# Designing a minibinder for UPF0180 protein ABC2430

The target is UPF0180 protein ABC2430 from *Shouchella clausii*.

Target sequence: MAKIGVQSNLSDVQQELQSKGYEVVQIENEQDGQDCECCIVSGRNADVAGISVPGQMSIIHAEGLSAEEIGQRVDEIVTQH

Starting binder: MSEKERFQAILRRGARVAALVPGEDSLNYGMETEDFSDETLARKIERRAQNILEALEDGDTVSAFFLKLELKTLIRELARRQ

All structures and mutation effects here are inferred from computer predictions, not measured.

## The binder's long loop

Q: Binder Asn28 hydrogen-bonds to target Gly55, Gln56 and Met57. Binder Met31 grazes target Ile51 and Val53, and binder Asn51 grazes target Arg44. What is the expected binding outcome of N28Y+M31S+N51L?

A: Probably greatly diminished binding, so the starting design remains the incumbent, the best so far. The binder cannot be placed reliably, leaving no contacts to show which mutation is responsible.

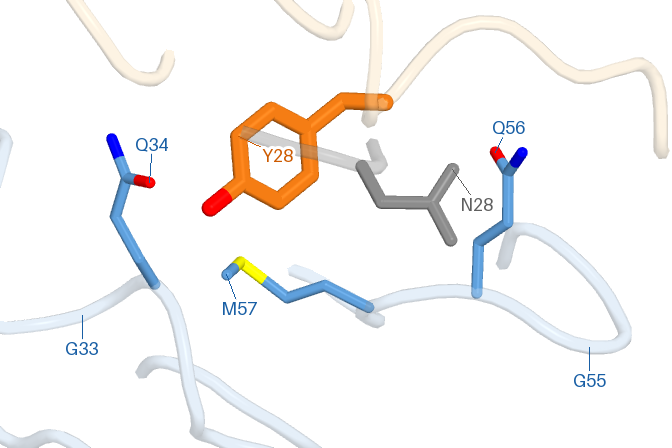
N28Y by target Gly33, Gln34 and Gly55 to Met57, with the old side chain gray, the new orange and target residues blue. Each close-up shows one of several predicted models, with close polar atoms joined by dashes; the description keeps to bonds found in a majority of the models.

Q: Would N28T alone, replacing that same hydrogen-bonding asparagine, be a step backward?

A: Yes, predicted binding worsens. Threonine keeps the backbone bond to target Met57 but loses the bonds to Gly55 and Gln56. Its short, branched side chain probably cannot stand in for asparagine's amide.

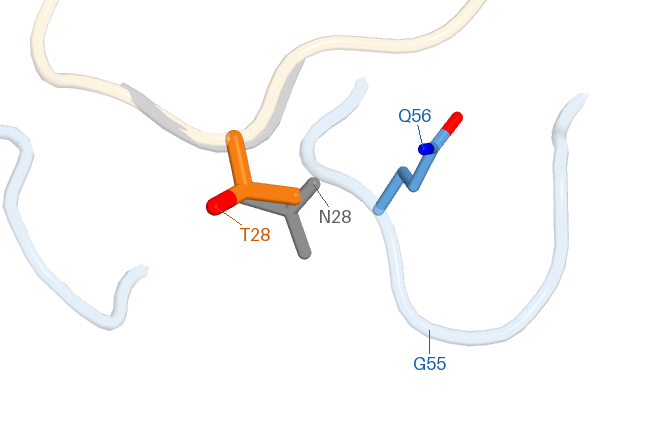
N28T beside target Gly55 and Gln56.

Q: Binder Gly30 pairs backbones with target Met57, binder Glu54 brushes target Arg44, and binder Leu69 rests against target Ile59. Is G30Q+E54Q+L69F predicted to bind more tightly or more loosely than the incumbent?

A: Far more loosely. Gln30 meets target Val53 and Gln56 but loses the backbone pairing, while Gln54 and Phe69 make no lasting contact. The loop may need glycine's flexibility, or phenylalanine may fit poorly in leucine's place.

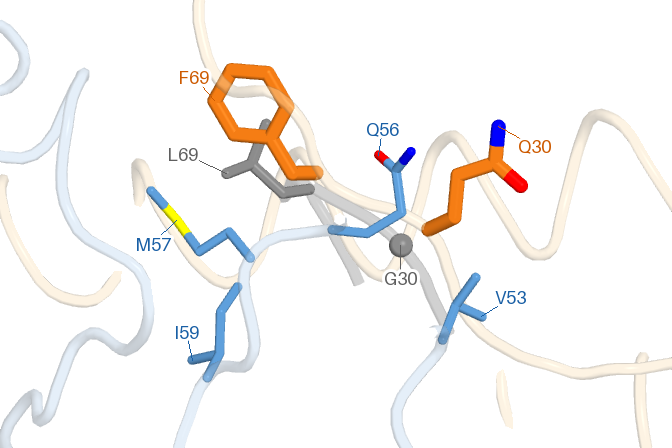
G30Q+L69F with target Val53, Gln56, Met57 and Ile59.

## Around target Asp47 and Glu30

Q: Binder Lys44 forms a salt bridge with target Asp47; binder Glu3 and Asp35 have no steady target partners. Would you expect E3R+D35G+K44R to loosen the binder's hold?

A: Yes, the modelled hold loosens slightly. Arg44 keeps the bridge and bonds to the backbone of target Val48. However, binder Glu32 lets go of target Ile51, which may outweigh that gain.

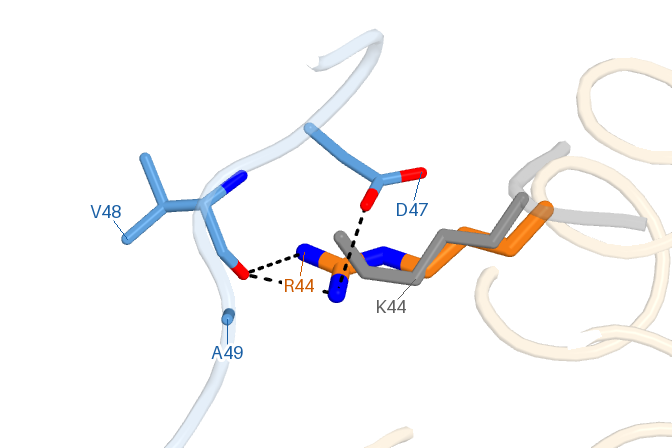
K44R with target Asp47, Val48 and Ala49.

Q: Binder Arg48 bridges to target Asp47, binder Asn51 grazes target Arg44, and binder Phe65 lies against target Glu30. Does R48Y+N51F+F65W make the binder stick better?

A: No, predicted binding is slightly worse. Tyr48 meets target Ala46, Phe51 meets target Arg44, and Trp65 covers target Asn29 and Glu30. Both bridges to target Asp47 vanish, but the contacts do not single out a cause.

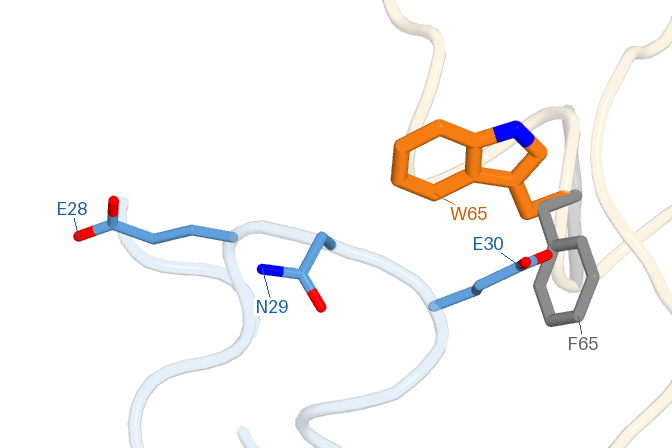
F65W with target Glu28, Asn29 and Glu30.

Q: Binder Glu24, in the loop, just reaches target Glu30. What happens to binding with E24A?

A: Predicted binding goes up slightly, and this design becomes the incumbent. Ala24 makes no steady contact, so the benefit plausibly comes from removing repulsion between two negative charges.

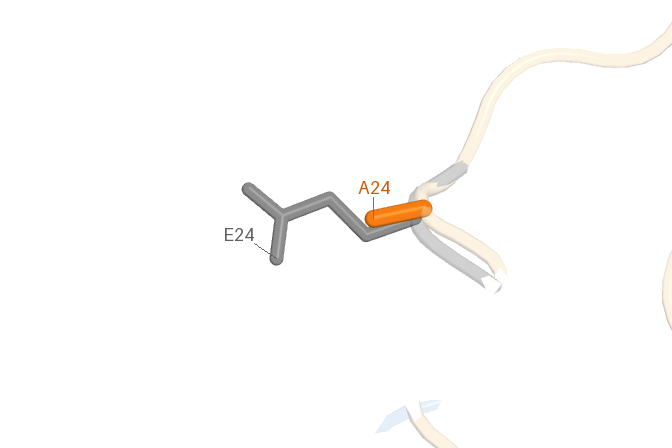
E24A, with no target residue near enough to draw.

Q: On the binder's second helix, Lys44 and Arg48 form salt bridges with target Asp47, and binder Arg47 leans against it. What is the expected outcome of K44N+R47N+R48D?

A: Probably unchanged binding, so the incumbent stays. Both bridges go, but Asn44 bonds to the backbone of target Asp47 and Val48, and binder Phe36 and Arg43 add packing there. Either these contacts compensate or the bridges contribute little.

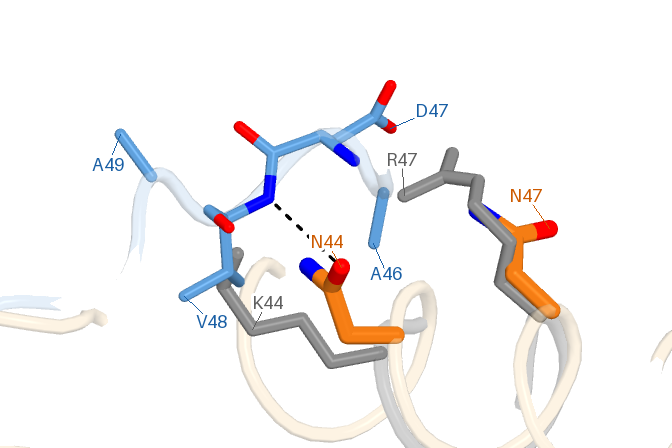
K44N+R47N with target Ala46 to Ala49.

## The loop and helices together

Q: Binder Leu67, on the third helix, contacts target His61. Binder Ser26 skims target Gln34, and binder Phe7 has no steady target partner. Would F7Y+S26Y+L67Y be a step backward?

A: No, it is a small predicted step forward, and all three mutations are carried on. Tyr67 keeps the contact with target His61 and hydrogen-bonds to the backbone of target Arg44. Tyr26 only skims target Glu30, Gln31 and Gln34, and Tyr7 stays unengaged. The hydroxyl of Tyr67 may help, though its effect is not isolated.

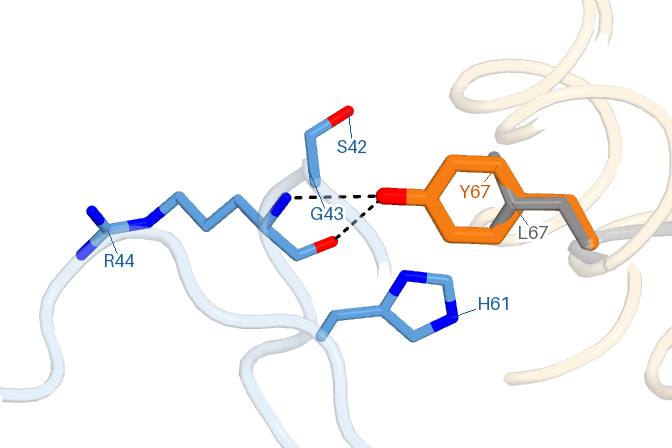
L67Y with target Ser42, Gly43, Arg44 and His61.

Q: Binder Asn28 bonds to target Gly55, Gln56 and Met57; binder Tyr29 covers target Met57 and Ile59; binder Gly30 pairs backbones with that methionine. Should N28Q+Y29F+G30V bind more tightly or more loosely than the incumbent?

A: More loosely, the prediction says. Gln28 trades the bonds to target Gly55 and Gln56 for one to Gln34. Phe29 keeps only target Ile59, and Val30 meets target Gln56 but loses the backbone pairing. As with G30Q, replacing glycine may distort the loop, though the neighboring mutations could share the blame.

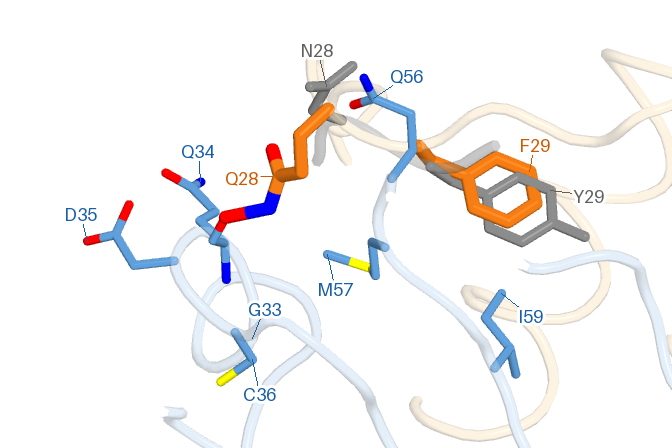
N28Q+Y29F with target Gln34, Gln56, Met57 and Ile59.

Q: Binder Arg48 forms a salt bridge with target Asp47. Would you expect R48H to loosen the hold?

A: No, the computed hold is about the same, and the incumbent stays. His48 settles against target Val48 instead, suggesting that this bridge is dispensable.

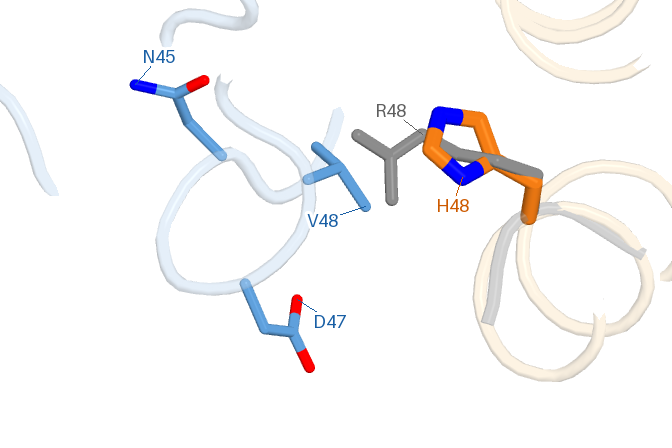
R48H with target Asn45, Asp47 and Val48.

## Around target Gln7 and Ser42

Q: Binder Asp60 hydrogen-bonds to target Gln7 and Ser42, binder Val62 sits against target Gln7 and Glu28, and binder Tyr26 skims the target's Glu30 loop. Does Y26S+D60Q+V62R make the binder stick better?

A: No, predicted binding is far worse, and no reliable arrangement of the complex emerges. Earlier designs dock with Ser26, so suspicion falls on the longer Gln60 and Arg62, which may not fit around target Gln7.

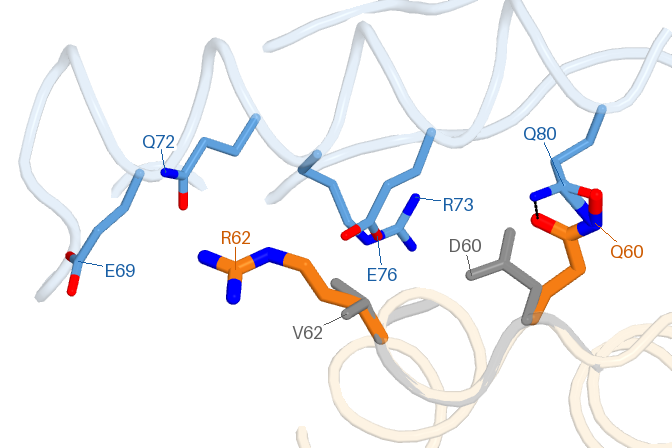
D60Q+V62R, with the old binder overlaid on the new pose, by target Glu69, Gln72, Arg73, Glu76 and Gln80.

Q: Binder Ser63 bonds to the backbone of target Ser42, binder Arg48 bridges to target Asp47, and binder Thr40 has no steady target contact. What happens to binding with T40E+R48H+S63T?

A: Predicted binding goes up, making this the incumbent. Thr63 hydrogen-bonds to target Gln7 and nestles against Ser42, while binder Glu40 and His48 make no lasting contact. R48H alone is neutral, and threonine's extra methyl may improve the fit, but T40E could also contribute.

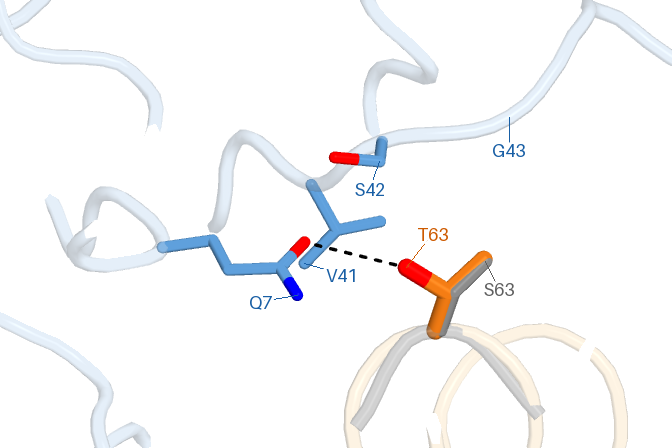
S63T with target Gln7, Val41, Ser42 and Gly43.

## The target's Glu30 loop and His61

Q: In this incumbent, Tyr26 bonds to the backbone of target Glu30 and Gly33 and also lies against Gln31, Gln34 and Met57. Binder Glu32 pairs backbones with target Ile51, and binder Tyr67 engages target Arg44 and His61. What is the expected outcome of Y26S+E32N+Y67L?

A: Probably greatly diminished binding. Ser26 merely grazes target Gln34, and Leu67 loses the bond to target Arg44. Asn32 preserves the contacts with target Ile51, so the missing tyrosines are the likelier cause.

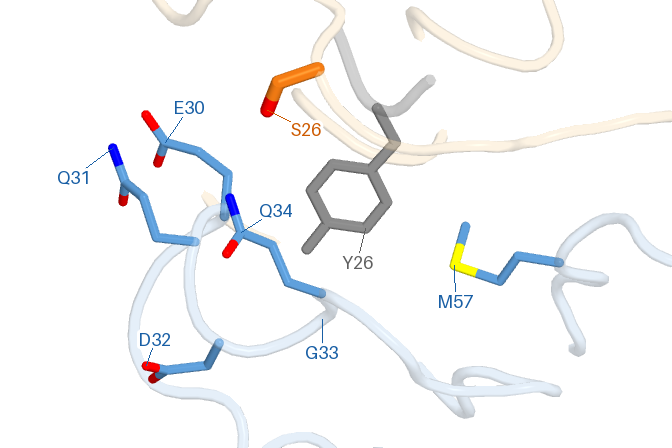
Y26S with target Glu30 to Gln34 and Met57.

Q: Binder Phe65 lies against target Glu30. Would F65R be a step backward?

A: Yes, modelled binding worsens. Arg65 touches that glutamate and bonds to its backbone, but forms no salt bridge. Binder Gly30 also loses its pairing with target Met57, and binder Tyr26 shifts a bond from target Gly33 to Asp32. A ring here may better support the loop's position.

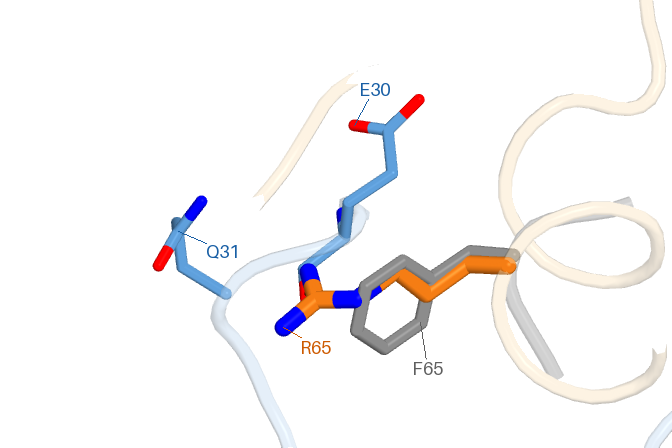
F65R with target Glu30 and Gln31.

Q: Binder Tyr26 lies along the target's Glu30 loop, binder Tyr67 engages target Arg44 and His61, and binder Leu71 has no steady target contact. Should Y26S+Y67L+L71A bind more tightly or more loosely than the incumbent?

A: Far more loosely, by prediction. Ser26 only brushes target Gln31 and Gln34, Leu67 meets target Asn45 and His61 without a hydrogen bond, and Ala71 stays unengaged. Binder Glu32 also loses its backbone bond to target Ile51. This second large drop on removing both tyrosines implicates the pair without separating their roles.

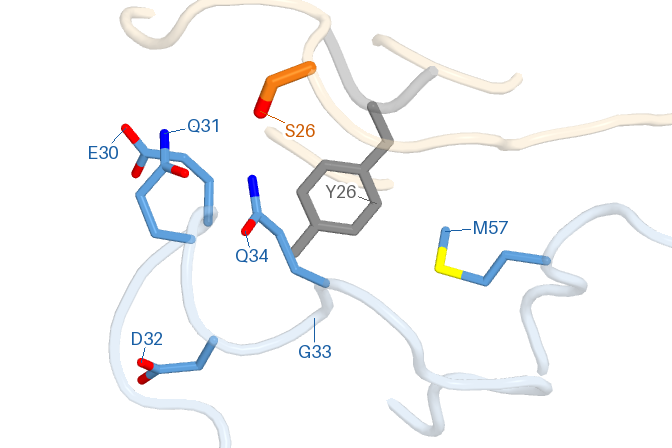
Y26S beside target Glu30 to Gln34 and Met57.

## The whole interface

The best design carries F7Y+E24A+S26Y+T40E+R48H+S63T+L67Y. Its interface is modelled with confidence, and it is predicted to bind far better than the start.

Final binder: MSEKERYQAILRRGARVAALVPGADYLNYGMETEDFSDEELARKIERHAQNILEALEDGDTVTAFFYKLELKTLIRELARRQ

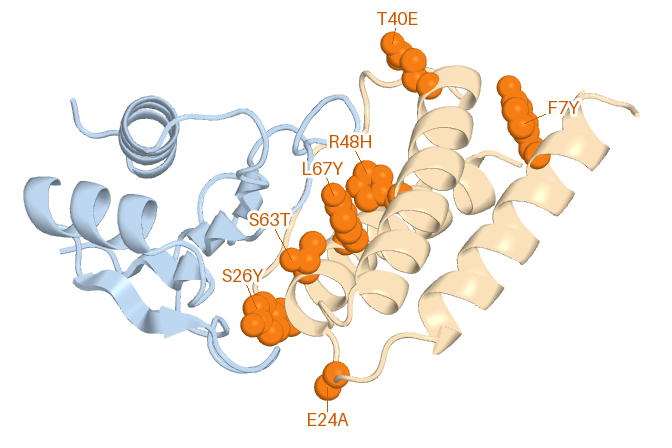
The final complex, with the target pale blue, the binder pale orange and mutated side chains as orange spheres.

The predictions favor a binder loop that pairs backbones with target Met57 and Ile51, keeping asparagine at 28 and probably glycine at 30. They also favor tyrosines at binder positions 26 and 67, which combine ring packing with hydrogen bonds to the target's backbone.

On the third helix, binder Phe66, never varied, covers the hydrophobic patch of target Ile27, Cys39, Val41 and Ile59. Binder Tyr29, Leu69 and Glu70 also gather around that last isoleucine. Phenylalanine is preferred over arginine at binder position 65, and the binder's compact Asp60, Val62 and Thr63 appear to suit the surface around target Gln7.

Salt bridges from binder positions 44 and 48 look optional. The predictions argue against an acid at binder position 24 and, less certainly because the mutations come in groups, against longer side chains at 30, 60 and 62 or giving up both interface tyrosines.